The target is a YlxR family protein from Solirubrobacterales, or possibly one domain of it. A nanobody (VHH) is modelled against a site made of helices, strands and loops, where hydrophobic side chains lie among polar ones. All structures and binding effects described here are computed, not measured.

Target sequence: MRTCAGCGRRAPRADLHRFARVNGALVPDPAAVLPGRGAWLHESQQCFAAAVSRRGFQRAFRGPVHIPQNIVDSTHTWPRSASTS

Starting nanobody, numbered sequentially along its chain: QVQLVESGGGSAQPGGSLRLSCAVSGSTYGILSVGWFRQAPGKQRELVARIGVFFGATNYADSVKGRFTISRDNGWNTVYLQSNSLKPEDSAVYYCNVERVIIGTDGSYDYWGQGTQVTVSS

Modelled complex:
């Protein structure tokens, strides 16, 4: 059982997606292979947004964490067309 | 690093199906998305399908919507492209792609497989 960093509800680890903190930055870790303390979320945009806006990641890590914009952007339907220069 | 190995390519008749697979190995943390691109002779490489790691959000090229389906196993070790109702226009080299964060930046890096040929007879 883990607490979702977004909604604050407890759920089995299998229902949650893991994030780690590496060099102070949030890193997706869906296979839970990185060492250290994790932040766990339901796979929902609402839970991710809540974790960002309500400092859920900071509470889970018990400290500061930088949330890179490309991770925020990846939580939306996201067109990645063939490369344009 | 991340290593990508495509399989499942080959020949099909129009209206047929092929299931492409991409085995993902190495360092799997930091992955934002996995997808399939294709390139036909004389054309630019184009997105076919992509799935985001967090929410399973998908994005498909208009030319394959309703015919192709991207999926993955629970561990993200293998990503699939089920390619149905194949047309001669689908003939191309298909490449697996992984987008992975560059830790400490807002940037990402693309990893590519060697490609697998799909040929749909005319």
């Amino acid at each position: 059982m883990r607490t979702c960093a977004g909604c604050g509800r407890r759920a089995p680890r299998a229902d949650l997606h893991r994030f780690a903190r590496v060099n102070g930055a949030l890193v997706p870790d869906p296979a839970a292979v990185l060492p250290g303390r994790g932040a766990w979320l339901h796979e929902s945009q609402q839970c991710f947004a809540a974790a960002v806006s309500r400092r859920g990641f900071q509470r889970a890590f018990r400290g500061p964490v930088h949330i890179p914009q490309n991770i925020v952007d990846s939580t939306h339907t996201w067109p990645r067309s063939a490369s344009t220069s | 690093q991340v290593q990508l190995v495509e399989s499942g390519g080959g020949s099909a008749q129009p209206g047929g199906s092929l299931r492409l697979s991409c085995a993902v190995s190495g360092s799997t943390y930091g992955i934002l998305s996995v997808g399939w691109f294709r390139q036909a002779p004389g054309k630019q490489r184009e997105l076919v399908a992509r799935i985001g790691v967090f929410f399973g959000a998908t994005n498909y090229a208009d030319s394959v919507k309703g015919r192709f389906t991207i999926s993955r196993d629970n561990g993200w070790n293998t990503v699939y492209l089920q390619s149905n109702s194949l047309k001669p226009e689908d003939s191309a080299v298909y490449y697996c792609n992984v987008e992975r964060v560059i830790i400490g930046t807002d940037g990402s890096y693309d990893y590519w497989g060697q490609g697998t040929q799909v040929t749909v007879s005319s």

The starting nanobody engages the target through all three CDRs and serves as the first reference.

## Round 1

G30->R, F55->L and N97->G are made together. In CDR1, G30 forms a backbone-to-backbone hydrogen bond with target P28. F55 in CDR2 rests against target E43, S44, Q45, F48 and T75, and N97 in CDR3 hydrogen-bonds to target R80.

The combination is predicted to weaken binding greatly and is discarded. No reliable pose emerges, and the three effects cannot be separated.

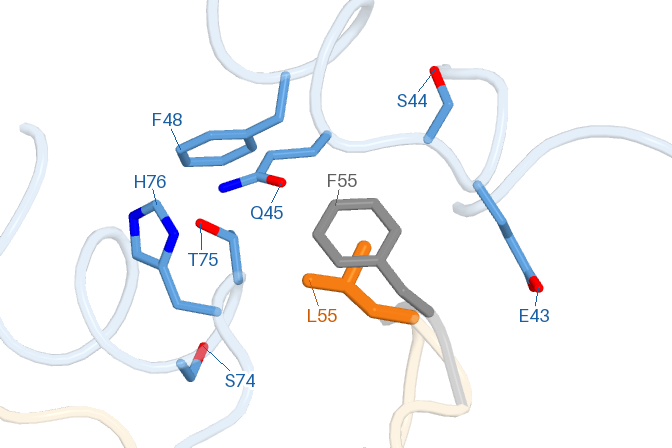
F55->L near target Q45, F48 and T75, with the variant overlaid on the earlier pose (old side chain gray, new orange, target residues blue). The close-ups each come from a single predicted structure, whose polar contacts are dashed; the text counts only contacts that most of the models share.

## Round 2

F55->R alone replaces the ring lying against target E43, S44, Q45, F48 and T75.

The result is a predicted loss, so the reference stands. The variant cannot be placed with confidence. Although target E43 offers an opposite charge, arginine probably suits the nonpolar surfaces of target F48 and T75 poorly.

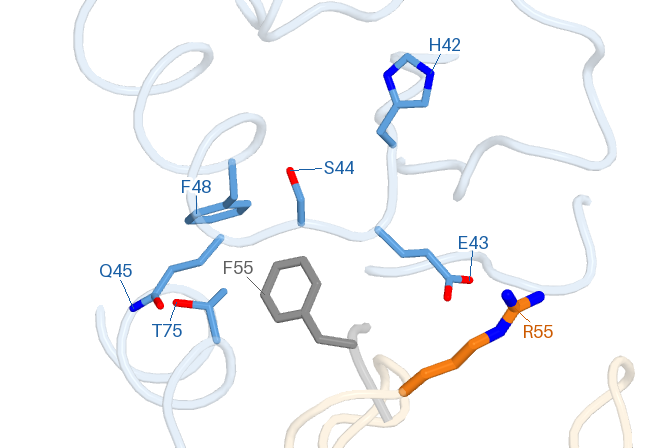
F55->R beside target E43, F48 and T75, with the variant overlaid on the earlier pose.

## Round 3

G30->F alters the glycine bonded to the backbone of target P28, while T105->Y enlarges a CDR3 residue that only grazes target P68.

A large predicted loss follows, and neither is kept. The binding mode becomes uncertain. A bulky side chain at position 30 may obstruct the close approach of the backbones, though the tyrosine could also be responsible.

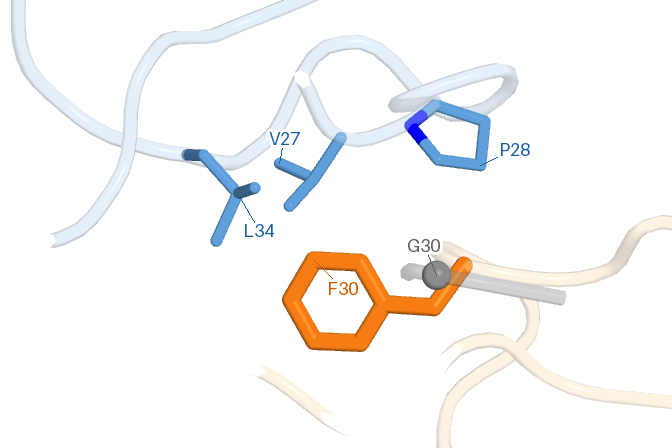
G30->F near target V27, P28 and L34.

## Round 4

L32->H changes a CDR1 leucine nestled against target N70, I71 and S74. It is paired with G104->M, at a CDR3 position without a persistent contact.

The pair is predicted to destabilize the complex severely and is dropped. No dependable pose is found. Histidine may be too polar beside target I71, or CDR3 may need the flexibility of its glycine.

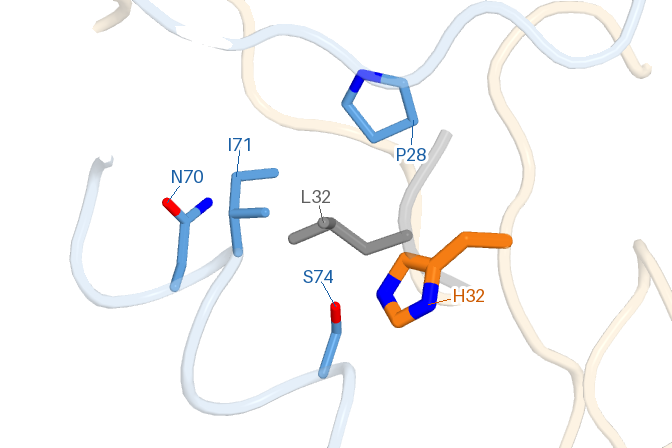
L32->H among target P28, N70, I71 and S74.

## Round 5

S33->I replaces a CDR1 serine that has no lasting target contact. F55->L shrinks the side chain touching target E43, S44, Q45, F48 and T75.

Together they are predicted to strengthen binding greatly, and the variant becomes the reference. I33 packs against target W78, L55 retains target S44, Q45 and T75, and the neighbouring F54 gains target E43 and S44. Isoleucine plausibly covers more of the tryptophan ring, while leucine may leave F54 more room. Neither is tested alone, but the result suggests that F55->L was not the main problem in round 1.

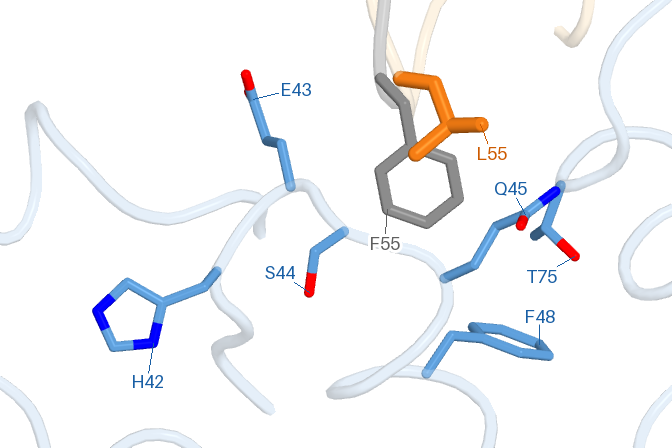
F55->L against target S44, Q45 and T75.

## Round 6

F54->L and L55->F exchange two adjacent CDR2 side chains. F54 touches a broad target patch comprising H17, F19, L41 to S44, F48 and T75, while L55 meets target S44, Q45 and T75.

The exchange is predicted to weaken binding and is not retained. F55 recovers its original contacts, but L54 reaches only target H17, F19 and P28. A ring at position 55 apparently cannot replace the coverage lost at 54.

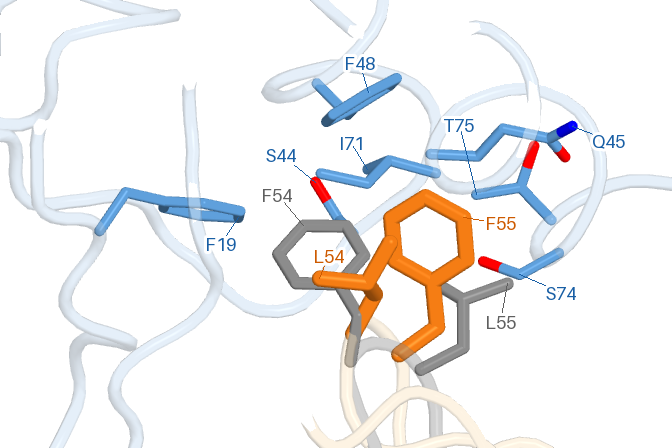
F54->L and L55->F near target F19, Q45, F48 and T75.

## Round 7

G30->N adds a side chain where the binder's backbone pairs with target P28. L55->Q puts an amide in place of the leucine on target S44, Q45 and T75.

The predicted loss is large, leaving the reference unchanged. No pose is well supported. Either crowding at position 30 or added polarity at 55 could account for this.

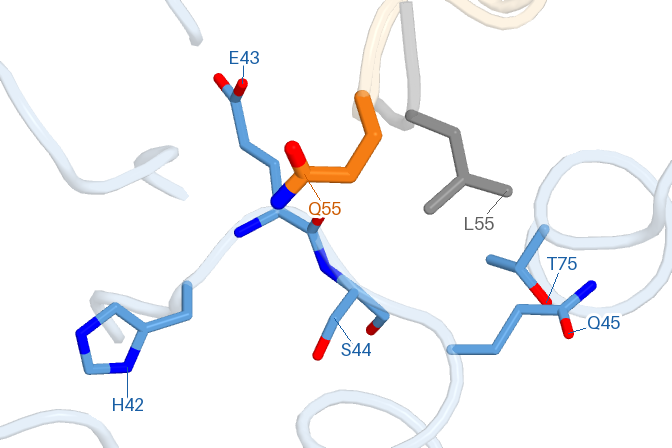
L55->Q near target S44, Q45 and T75, with the variant overlaid on the earlier pose.

## Round 8

V53->T swaps a methyl for a hydroxyl on the CDR2 residue that contacts target P30.

This is predicted to destabilize the complex, so valine stays. T53 still touches target P30, and its backbone gains a hydrogen bond to target H17, but binder Y29 loses target V27 and binder L32 loses target S74. The contacts give no clear explanation, although a hydroxyl may be a poorer partner for the nonpolar proline ring.

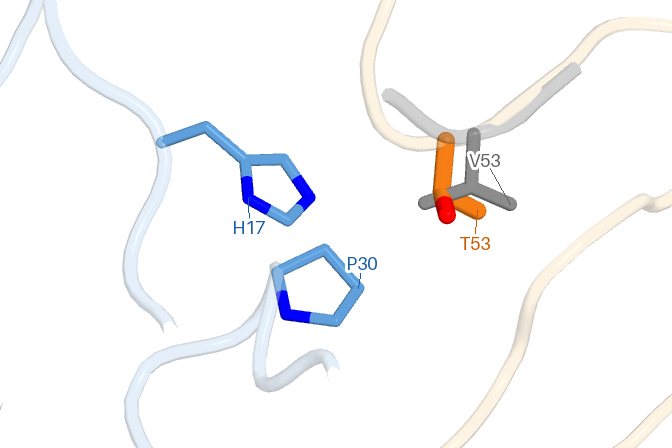
V53->T beside target H17 and P30.

## Round 9

G52->N places a side chain on a CDR2 glycine that merely brushes target W78.

Binding is predicted to strengthen, and N52 joins the reference. It hydrogen-bonds to both the backbone and the side chain of target S74. Meanwhile, binder F54 gains target I71 and gives up target L41 and H42. The short amide probably helps by supplying polar partners that glycine could not offer.

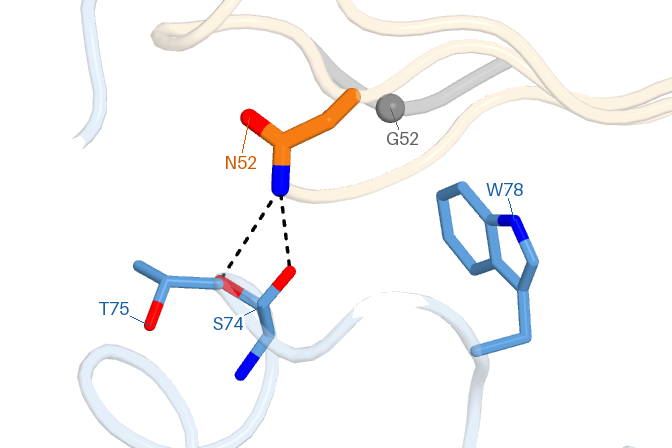
G52->N near target S74, T75 and W78.

## Round 10

Y29->D, N59->K and D106->S affect one residue in each CDR. Binder Y29 lies against target V27, D29 and L34, and binder N59 against target W78. Binder D106 touches target Q69 and hydrogen-bonds to its backbone, while its own backbone bonds to target N70.

The trio is predicted to weaken binding sharply and is set aside. The variant has no trustworthy pose. Aspartate at position 29 would remove nonpolar cover and could repel target D29, but the other substitutions may also contribute.

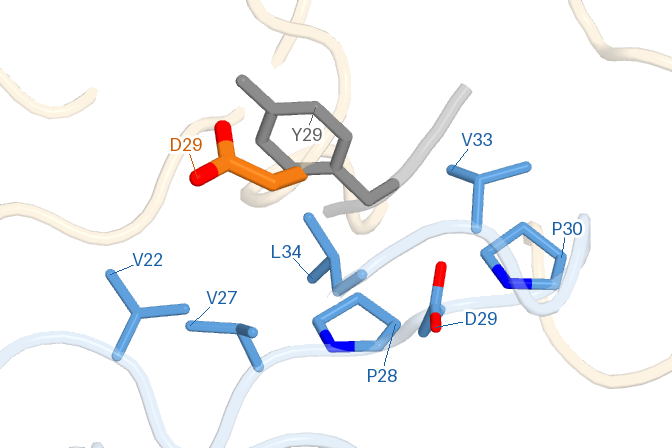
Y29->D near target V27, D29 and L34.

## Round 11

E99->I, V101->M and G107->D all fall in CDR3. E99 has no consistent target contact, V101 touches target I71, and the backbone of G107 hydrogen-bonds to target N70.

The set gives a predicted gain, and all three are carried forward. M101 spreads across target V27, P68, N70 and I71, whereas I99 remains out of steady contact and D107 keeps the backbone bond. Elsewhere, binder L32 and F54 reach target P28 and binder R50 bonds to the backbone of target T77, though binder D106 loses its bond to target N70. The long, flexible methionine is the likeliest contributor, but its effect is not isolated.

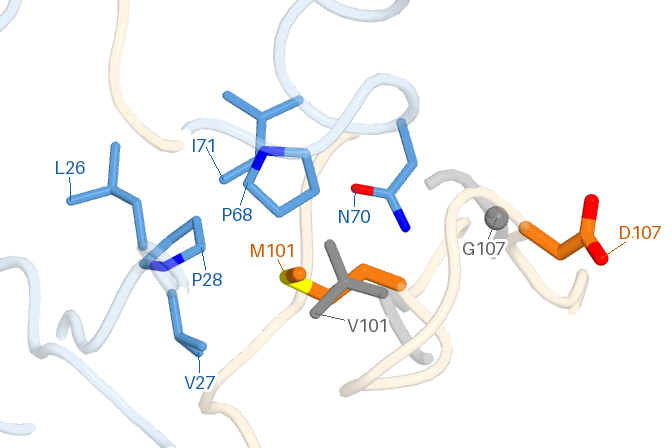
V101->M and G107->D near target V27, P68, N70 and I71.

## Round 12

A57->E and N59->D introduce two acids into CDR2. A57 contacts target W78, and N59 contacts target W78 and P79.

A large predicted loss results, and both are rejected. The pose is unresolved. Carboxylates are costly to strip of water, and the tryptophan and proline probably offer little compensation.

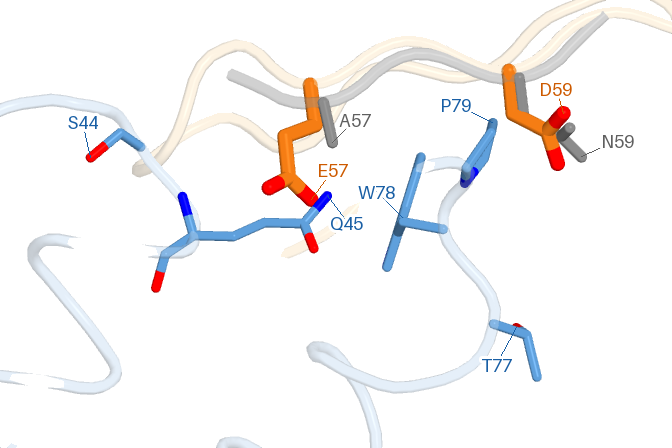
A57->E and N59->D near target W78 and P79, with the variant overlaid on the earlier pose.

## Round 13

I33->F, L55->F and N59->W add three aromatic side chains. I33 touches target S74 and W78, and N59 touches target W78 and P79. L55 packs against target Q45, F48 and T75 and shares a backbone-to-backbone hydrogen bond with target S44.

These are predicted to destabilize the complex greatly, and the reference holds. F33 extends to target P79, but W59 keeps only target W78, F55 lacks the backbone bond, and binder R50 loses both of its hydrogen bonds to target T77. Several new contacts appear, yet the added bulk seems to displace useful polar ones.

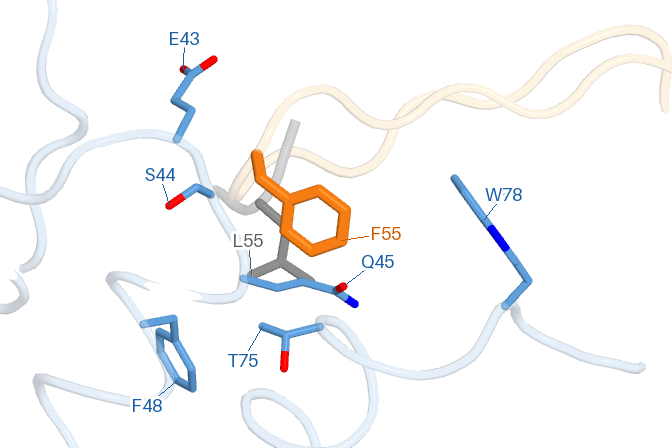
L55->F near target S44, Q45, F48 and T75.

## Round 14

L55->Y, G56->H and T58->V are combined in CDR2. L55 bonds to the backbone of target S44 and rests on target Q45, F48 and T75. G56 grazes target E43, and T58 grazes target W78 and P79.

The outcome is a predicted loss, so none is adopted. Y55 retains the packing and hydrogen-bonds to target Q45, but loses the backbone bond. H56 and V58 make little or no contact, and binder I33 and N52 come away from target W78. The larger residues may alter how the loop sits.

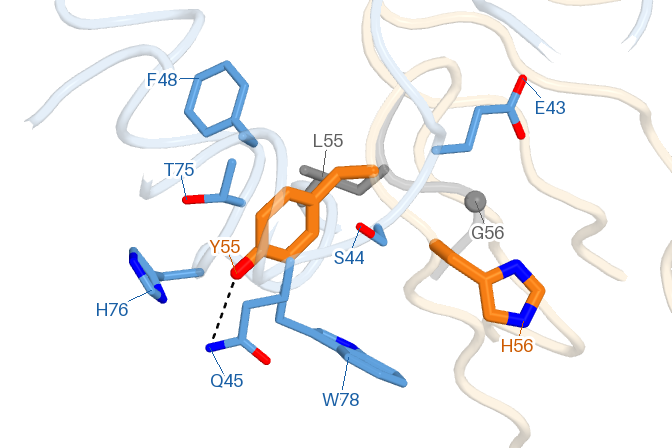
L55->Y and G56->H near target E43, S44, Q45 and F48.

## Round 15

L32->S shortens the side chain contacting target P28, N70, I71 and S74. G56->N changes the glycine at the fringe of target E43.

Binding is predicted to weaken greatly, and the pair is discarded. No convincing pose remains. As in round 4, leucine gives way to a polar residue while a glycine is also replaced, so lost hydrophobic packing is a plausible but unproven cause.

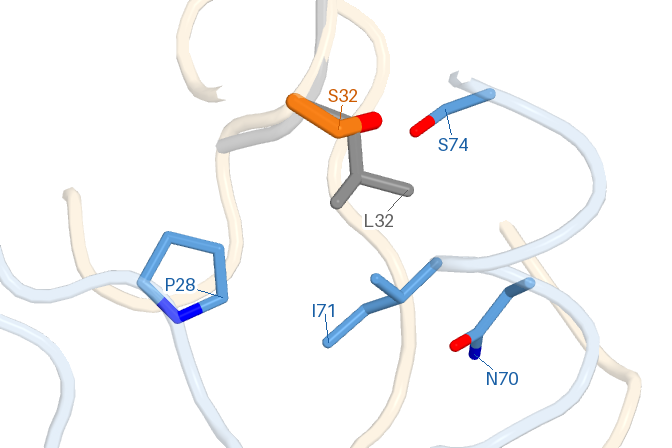
L32->S near target P28, N70, I71 and S74, with the variant overlaid on the earlier pose.

## Round 16

Y29->F removes the hydroxyl from the ring lying on target V27, D29 and L34. G30->R changes the adjacent glycine, whose backbone bonds to target P28.

The predicted loss is large, and the reference is retained. The binder cannot be positioned reliably. Since Y29->F is conservative and every variant lacking G30 has fared similarly, the arginine is the stronger suspect.

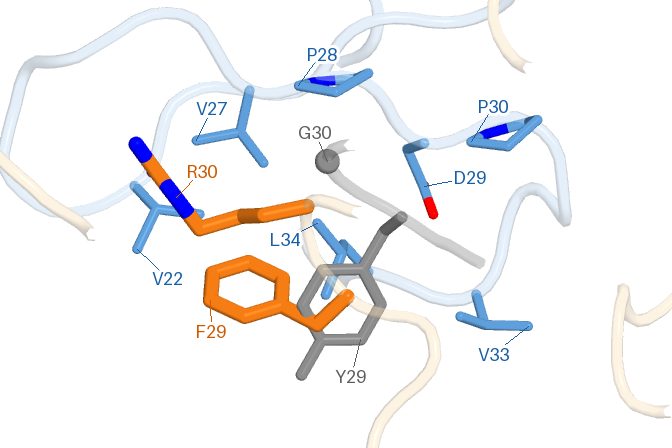
Y29->F and G30->R near target V27, P28, D29 and L34.

## Round 17

R50->Q replaces a CDR2 arginine that hydrogen-bonds to the backbone and side chain of target T77 and packs against target W78.

The substitution is predicted to weaken binding, so arginine stays. Q50 keeps the tryptophan contact but makes neither bond, and binder L55 loses its backbone bond to target S44. Glutamine is probably too short to reach the threonine.

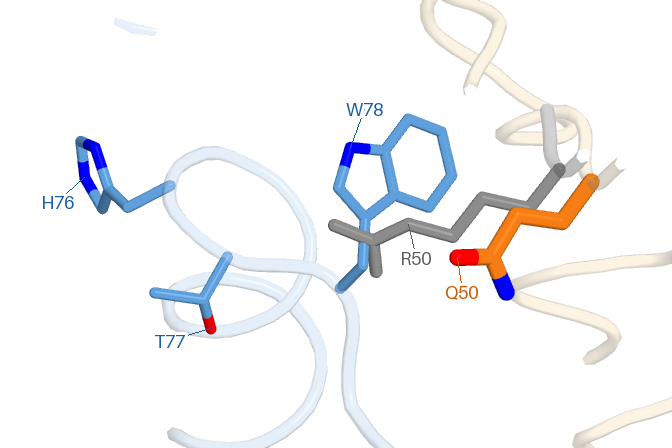
R50->Q near target T77 and W78.

## Round 18

R50->F replaces the same partner of target T77 and W78. F54->W enlarges the ring set among target H17, F19, P28, F48, I71 and T75.

The pair is predicted to destabilize the complex severely and is not kept. The pose shifts, with F50 scarcely reaching target T77 and W54 retaining only target F19 and P28. Binder I33 and N52 also lose target W78. Phenylalanine cannot make the arginine's hydrogen bonds, and tryptophan may be too large for its pocket.

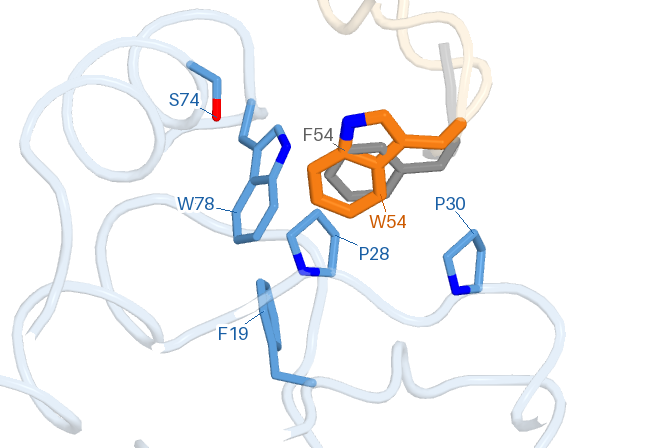
F54->W near target F19 and P28, with the old binder overlaid on the new pose.

## Final design and target preferences

The best design is the reference from round 11, carrying S33->I, G52->N, F55->L, E99->I, V101->M and G107->D. Its interface is modelled with confidence and represents a large predicted gain over the start.

Final sequence: QVQLVESGGGSAQPGGSLRLSCAVSGSTYGILIVGWFRQAPGKQRELVARINVFLGATNYADSVKGRFTISRDNGWNTVYLQSNSLKPEDSAVYYCNVIRMIIGTDDSYDYWGQGTQVTVSS

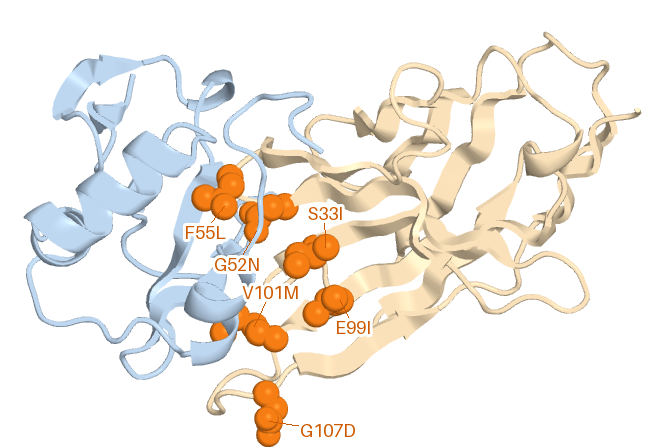
The final complex, with the target pale blue, the binder pale orange and side chains that differ from the start shown as orange spheres.

The predictions favor well-fitted hydrophobic side chains supported by specific hydrogen bonds. Single substitutions give the clearest guidance: a short amide at binder position 52 for target S74, arginine at 50 to reach target T77, and valine over threonine at 53 against target P30.

Combined substitutions suggest phenylalanine at binder position 54 for the pocket around target F19 and F48, with leucine beside it at 55. They also favor isoleucine at 33 on target W78, leucine at 32 and methionine at 101 around target I71, and an aromatic ring at 29 over target V27 and L34. Glycine at 30 appears to suit the backbone pairing with target P28.

The predictions disfavor arginine at binder position 55 and, less certainly, any side chain at 30, polar residues at 32, acids facing target W78, and extra aromatic bulk that disrupts the hydrogen bonds to target S44 and T77.